Nanobody variants against a bacterial GIY-YIG domain-containing protein

A methionine in a helix near the start of the target chain offers its flexible, nonpolar side chain to all three binding loops (CDRs) of a nanobody. The target is a bacterial GIY-YIG domain-containing protein, and the rest of the site mixes acidic, polar and hydrophobic residues.

Target sequence: MIFLNNMNNFSWYVYIITNHTNSVLYTGITNDLERRIEEHTKGIIKSSFSKKYKLYKLIWMEEFNSPTEAIEVEKKIKGWKREKKISLIKTINPNFNNLFMSS

Starting nanobody: QWQLVESGGGLVQAGGSLRLSCTASGFRVRFRKMGWYRQTAGNEREWVAFITVAGTTKYADSVKGRFTISRDNAKNTVYLQMNSLKPEDTAVYYCAAKRSSTRDLSWGQGTPVTVSS

This is the structural model for those sequences.
């Protein structure tokens, strides 16, 4: 029997993507971050907003063990003014690097 | 076909240090929660540490302050730096990778660590 309780759980992500000029921000939620960011990059996503503005560059993310907690955080961030979103991003990514491609 | 290959295990005296490596192929460690487990004979595998996609690290209480998990995304490798080793740390150490959208983990073959008095 394997004791896996700290990694053997579901993972939910809240994330922020942007365009190449960092001018438009989009907040999303997913249980598969790699697949979702690939979908944004390839332009095969469900959101018409992120498709219209070619939003692809992953600049912030946070992991949650609960979809309820992740949904609450996503809603909170979506309601923030741009300046507050920028402050959040800078706590982990002050240079707005594409976290999908960064080492 | 995901592969995880651990290395760096061996025999070390109590108080010593070892650095374990886990090199992945078939996927990128950057986009997976990665971790280390250990197992002694007759017991279940015990979680040791993980690093999340965002880079947040967590540790089992028994290793906090002594072990450090890190990664090098360019080398597709995860590390476990083990300091101040105790005989209780003797185990086979396994690298684990979180699979997408499931609770499943992928495992390496393990690297044995023996800490002598």
């Amino acid at each position: 029997m394997i004791f896996l309780n700290n990694m053997n759980n579901f993972s939910w992500y809240v994330y922020i993507i942007t365009n190449h000029t960092n001018s438009v921000l989009y907040t999303g939620i997913t249980n598969d971050l790699e697949r979702r960011i690939e979908e944004h990059t390839k332009g095969i996503i469900k959101s018409s907003f992120s498709k219209k503005y070619k939003l692809y560059k992953l600049i912030w993310m946070e992991e949650f063990n609960s979809p309820t907690e992740a949904i609450e955080v996503e809603k909170k961030i979506k309601g923030w003014k741009r300046e507050k979103k920028i402050s959040l991003i800078k706590t982990i990514n002050p240079n707005f690097n594409n976290l999908f491609m960064s080492s | 076909q995901w592969q995880l290959v651990e290395s760096g295990g061996g025999l070390v005296q109590a108080g010593g240090s070892l650095r374990l490596s886990c090199t992945a192929s078939g996927f990128r460690v950057r986009f997976r929660k990665m971790g280390w487990y250990r197992q002694t004979a007759g017991n279940e595998r015990e979680w040791v540490a993980f690093i999340t996609v965002a880079g947040t690290t967590k540790y089992a209480d028994s290793v906090k302050g002594r072990f450090t998990i890190s990664r090098d995304n360019a080398k597709n490798t995860v590390y476990l730096q083990m300091n101040s080793l105790k005989p209780e740390d003797t185990a086979v150490y396994y690298c684990a990778a979180k699979r997408s959208s499931t609770r499943d983990l992928s495992w390496g073959q393990g690297t044995p660590v023996t800490v002598s008095s």

All structures and outcomes here are computed predictions, plausible but never measured. Numbering is sequential along each chain, with no antibody scheme. Each mutant is compared with the working design, the best variant so far.

Q: Binder T56, in CDR2, makes no lasting contact with the target. What does T56→R do?

A: The swap is predicted to strengthen binding and enters the working design. R56 forms a salt bridge with target E62, while binder R28 and V53 gain hydrogen bonds to target F100 and E63, respectively. The long, positive side chain probably reaches an acid that threonine cannot.

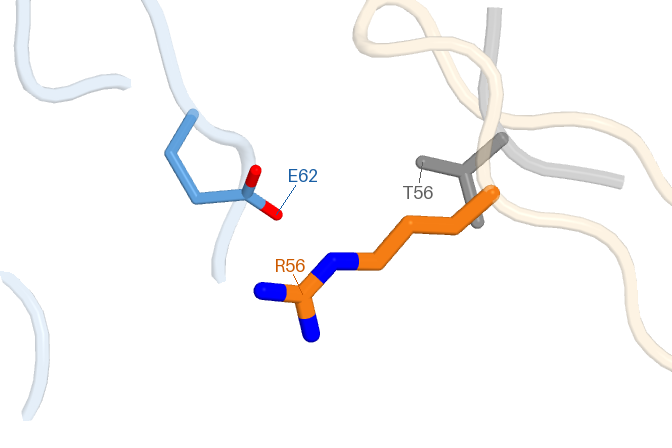
T56→R beside target E62, with the old side chain gray, the new one orange and target residues blue. These views use one predicted model apiece and draw its polar contacts as dashes; only those that persist from model to model count as bonds in the text.

Q: Binder R103, in CDR3, lies against target loop residues N8, N9 and F10. How does R103→G fare?

A: The modelled interface deteriorates, so R103 stays. Glycine only grazes target M7, N8 and N9. Removing the side chain likely uncovers this loop and may also loosen CDR3.

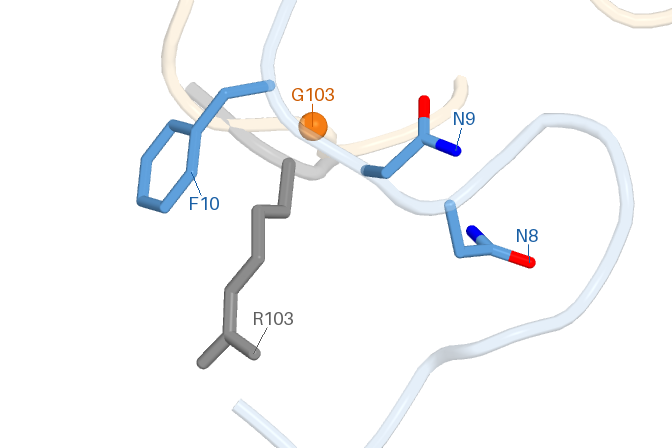
R103→G with target N8, N9 and F10.

Q: Binder R32, in CDR1, forms a salt bridge with E34 on a target helix. What follows from R32→H?

A: This mutant is expected to be a stronger binder and becomes the working design. H32 hydrogen-bonds to E34, and binder R28 trades its own salt bridge with E34 for packing and a backbone hydrogen bond. The compact histidine may let CDR1 settle more snugly, outweighing the lost charge pairs.

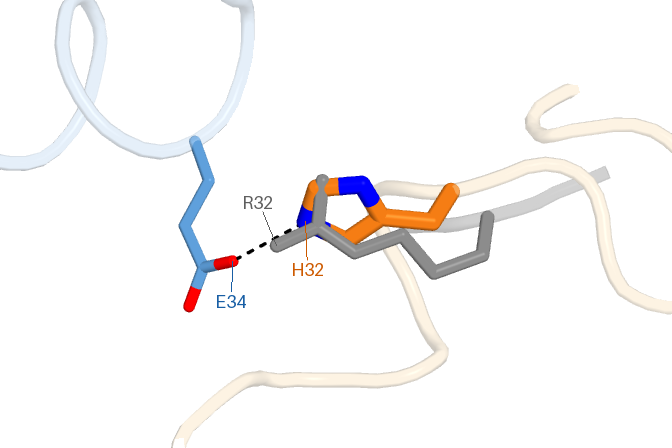
R32→H with target E34.

Q: Binder R28, in CDR1, rests on target E34 and F100, with hydrogen bonds from its own backbone to E34 and to the backbone of F100. What happens with R28→T?

A: The swap is predicted to weaken binding and is set aside. T28 hydrogen-bonds to E34, but the packing and backbone bonds disappear. A short, branched side chain probably cannot lie along this surface as arginine does.

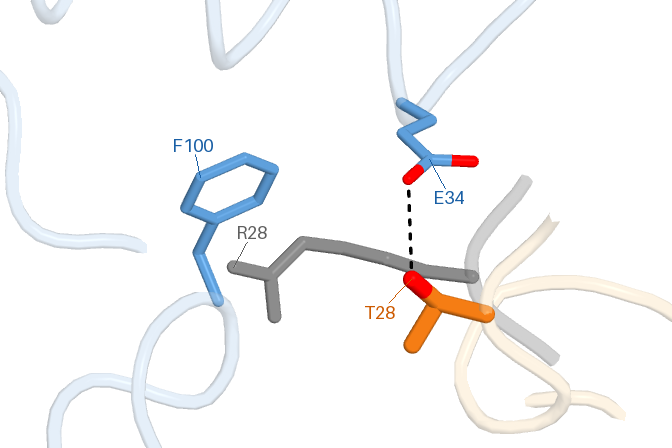
R28→T with target E34 and F100.

Q: Binder F50, in CDR2, touches the target's helical methionine, M7. What is the effect of F50→H?

A: Predicted binding is about the same, and F50 remains. Histidine also contacts M7, suggesting that a more polar flat ring can do a similar job.

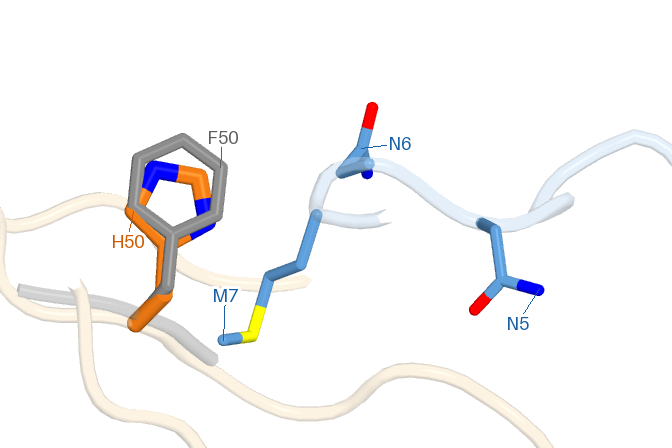
F50→H with target N5, N6 and M7.

Q: Binder R28 still contacts target E34 and F100. How does R28→K compare?

A: The modelled interface holds roughly level, and R28 is retained. Lysine keeps the packing and backbone hydrogen bond with E34 but loses F100. Taken with the threonine result, this suggests that a long side chain seated against E34 matters more than reaching F100.

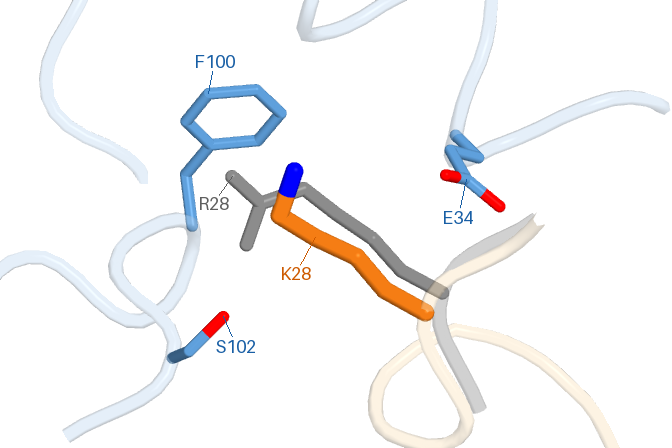
R28→K with target E34, F100 and S102.

Q: Binder S100, in CDR3, sits against target D32 and hydrogen-bonds to it. What does S100→Y do?

A: The mutant is expected to be a weaker binder, so serine stays. Tyrosine merely brushes target S11, N31 and D32, and binder V53 loses its contacts with target E63. The bulky ring probably holds its hydroxyl too far out to replace serine's close bond.

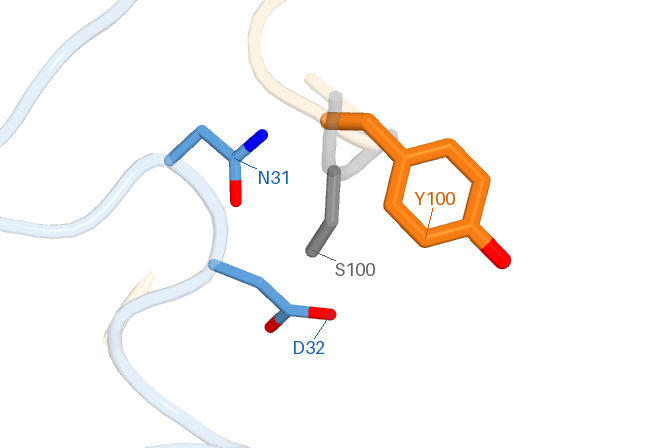
S100→Y with target N31 and D32.

Q: Binder V53, in CDR2, touches target strand residues Y13 and E63, and its backbone hydrogen-bonds to E63. What comes of V53→L?

A: The modelled interface deteriorates, and valine is kept. Leucine contacts target Y13 and M61 but loses E63, while hydrogen bonds from binder R28 and S101 also vanish. Although just as nonpolar, the longer side chain may push the backbone out of bonding position.

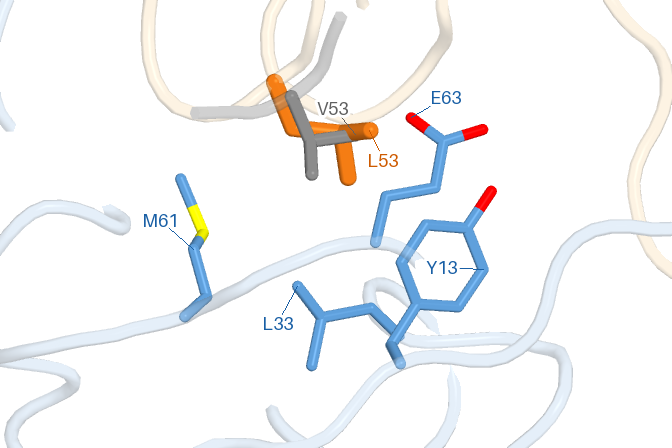
V53→L with target Y13, L33, M61 and E63.

Q: Binder K58, in CDR2, has no consistent partner on the target. What does K58→N change?

A: Expected binding is essentially unchanged, and K58 stays. Asparagine finds no steady partner either, so this position probably contributes little directly.

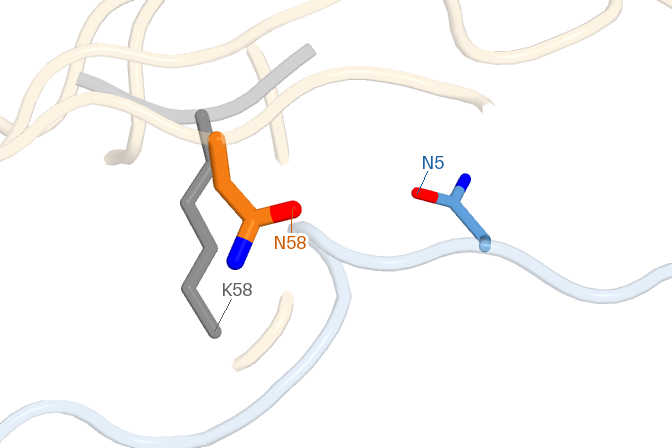
K58→N with target N5.

Q: Binder K33, in CDR1, lies against target M7 and E63 and forms a salt bridge with E63. How does K33→Y fare?

A: The swap is predicted to weaken binding and is dropped. Tyrosine hydrogen-bonds to E63, as binder T52 and A54 now do, but the salt bridge and M7 contact are gone, along with the bonds from binder S101 to target N31. Lysine seems to suit both neighbors, offering hydrocarbon to the methionine and charge to the glutamate.

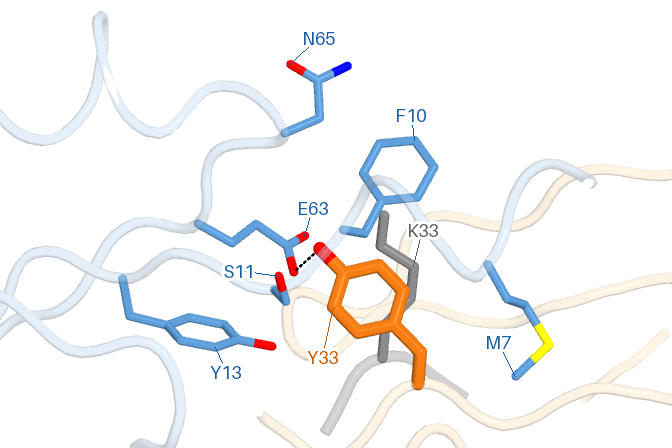
K33→Y with target M7, Y13, E63 and nearby residues.

Q: In the working design, binder R30 of CDR1 leans on target M61. What happens with R30→I?

A: The modelled interface improves, and I30 is carried forward. Isoleucine contacts both M61 and target L99. Nearby, binder V53 gains contact with M61, and binder A54 and R56 settle against target E62. A nonpolar side chain likely matches this hydrophobic patch better than a charged one.

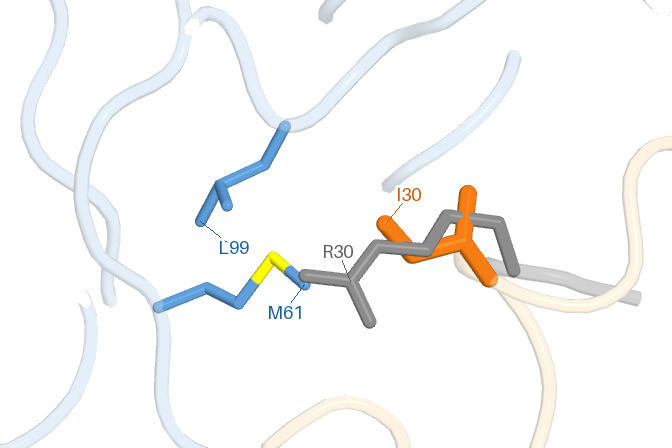
R30→I with target M61 and L99.

Q: Binder F31, in CDR1, nestles among target L33, E34, I37 and F100. What is the effect of F31→R?

A: This mutant is expected to be a far weaker binder and is discarded. The nanobody shifts on the target, with R31 lying against target F100, S102 and S103 and hydrogen-bonding to the S102 backbone. Binder I30 loses its hydrophobic contacts, and R28 its backbone bond to E34. The largely nonpolar pocket probably accommodates charge poorly.

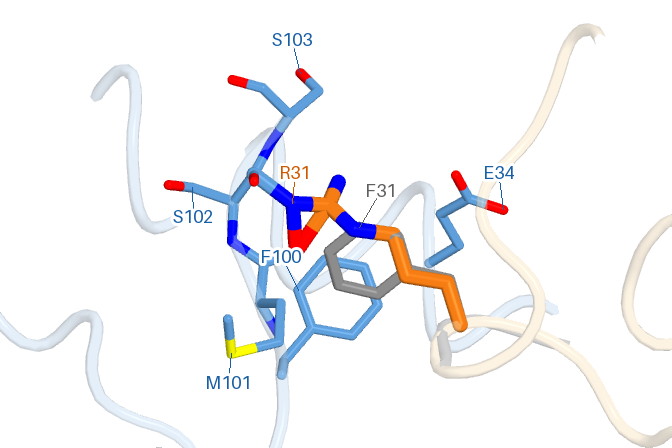
F31→R with target E34, F100, S102 and S103, the old binder overlaid on the new pose.

Q: With binder F31 in that same pocket, what does F31→L do?

A: The swap is predicted to weaken binding, so F31 remains. Leucine keeps target E34 and F100 but misses L33 and I37, and binder R28 again loses its backbone bond. Hydrophobicity alone appears insufficient without the ring's breadth to span the pocket.

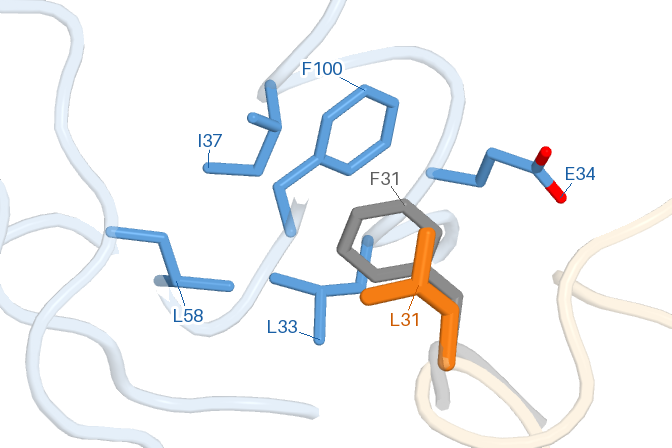
F31→L with target L33, E34, I37, L58 and F100.

Q: Binder R56 now lies along target E62 as well as pairing with its charge. What follows from R56→S?

A: The modelled interface deteriorates sharply, and arginine stays. Serine has no stable target contact, and binder K33, V53 and A54 lose contacts with target E62 or E63. Like threonine, serine is short and uncharged, which suggests that the salt bridge helps hold CDR2 against this strand.

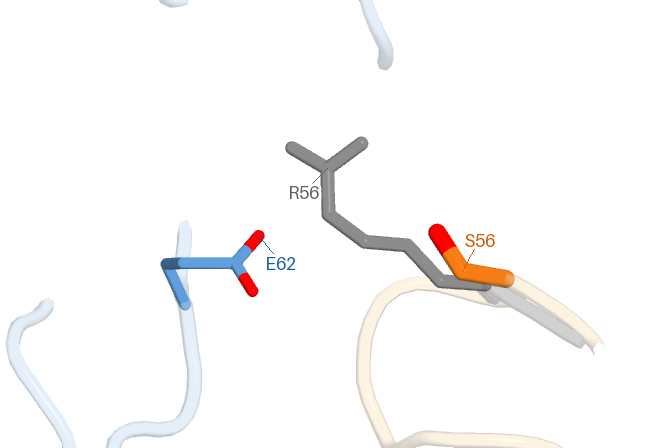
R56→S with target E62.

Q: The ring of binder F50 still rests on target M7. How does F50→V compare?

A: The mutant is expected to be a weaker binder and is not kept. Valine still touches M7, but binder K33, A54 and R56 lose packing against target E62 or E63. Since histidine is tolerated here, a ring's size and shape may support the surrounding interface.

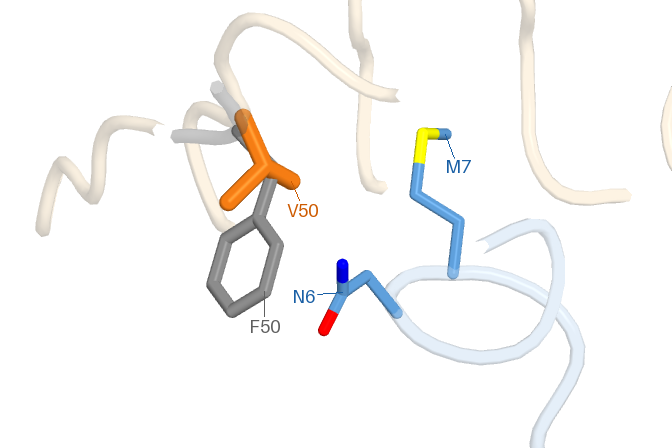
F50→V with target N6 and M7.

Q: Binder A54, in CDR2, sits against target E62. What comes of A54→V?

A: The swap is predicted to weaken binding, so alanine is retained. Valine touches target M61 as well as E62, while binder R56 loses its packing on E62. Crowding is possible, but the contacts do not clearly explain the result.

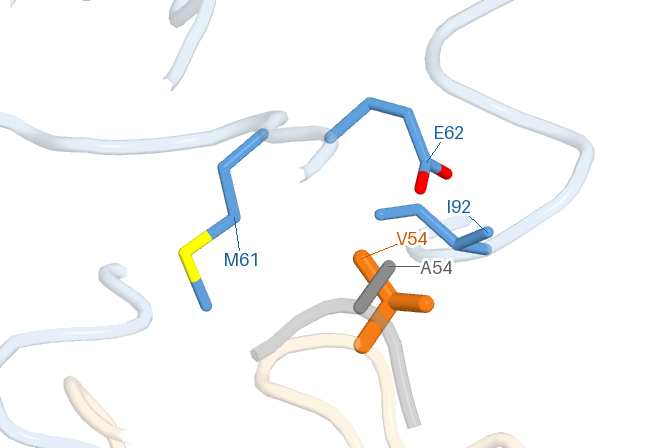
A54→V with target M61, E62 and I92.

Q: Binder S101, in CDR3, touches target N31, and their backbones share a hydrogen bond. What does S101→A do?

A: Predicted binding stays about level, and S101 is kept. The backbone bond survives, although packing on N31 is lost, as is that of binder R56 on target E62. This position probably contributes mainly through its backbone.

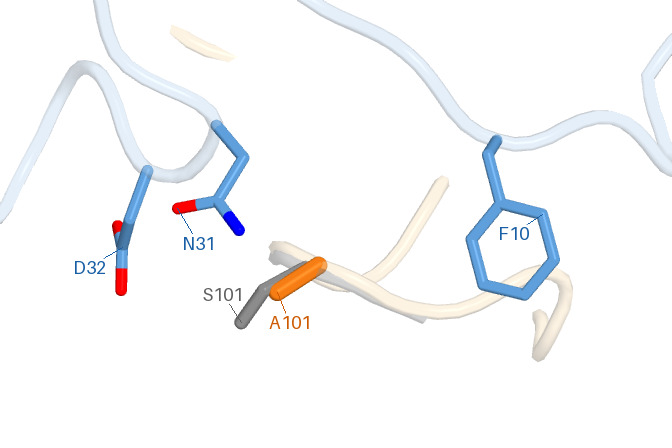
S101→A with target F10, N31 and D32.

The best design in the series carries R30→I/R32→H/T56→R. It is expected to be a far stronger binder than the starting nanobody, though its interface is modelled with only moderate confidence.

Final nanobody: QWQLVESGGGLVQAGGSLRLSCTASGFRVIFHKMGWYRQTAGNEREWVAFITVAGRTKYADSVKGRFTISRDNAKNTVYLQMNSLKPEDTAVYYCAAKRSSTRDLSWGQGTPVTVSS

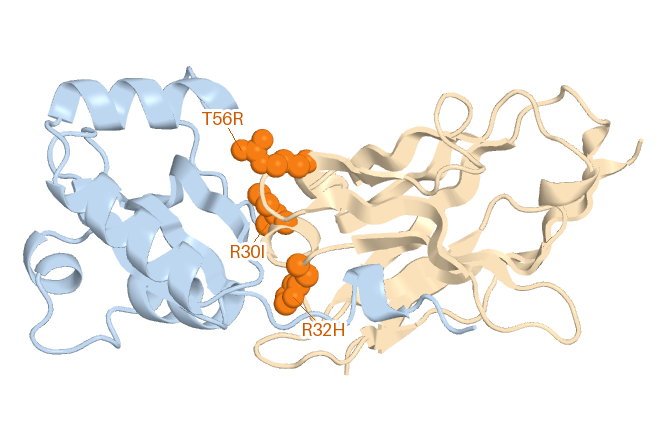
The whole final complex, with the target pale blue, the binder pale orange and side chains that differ from the start as orange spheres.

The predictions favor a binder that fills the target's hydrophobic patches and pairs with its acidic strand. In CDR1, that means a broad aromatic ring at position 31 against target L33, I37 and F100, and a nonpolar residue at 30 against target M61 and L99. Long, positive side chains at binder positions 56 and 33 meet target E62 and E63. Around target E34, fit appears to count for more than salt bridges, with histidine favored at binder position 32 and arginine or lysine at 28.

The models also prefer a ring at binder position 50 over target M7, compact residues at 53 and 54, a small hydrogen-bonding side chain at 100, and arginine at 103 to cover the target loop. Binder positions 58 and 101 tolerate the swaps tried. The changes to avoid most are a positive charge at 31 and a short, neutral residue at 56. Added bulk at 53, 54 or 100, tyrosine at 33, and small side chains at 28, 50 or 103 are also predicted to weaken binding.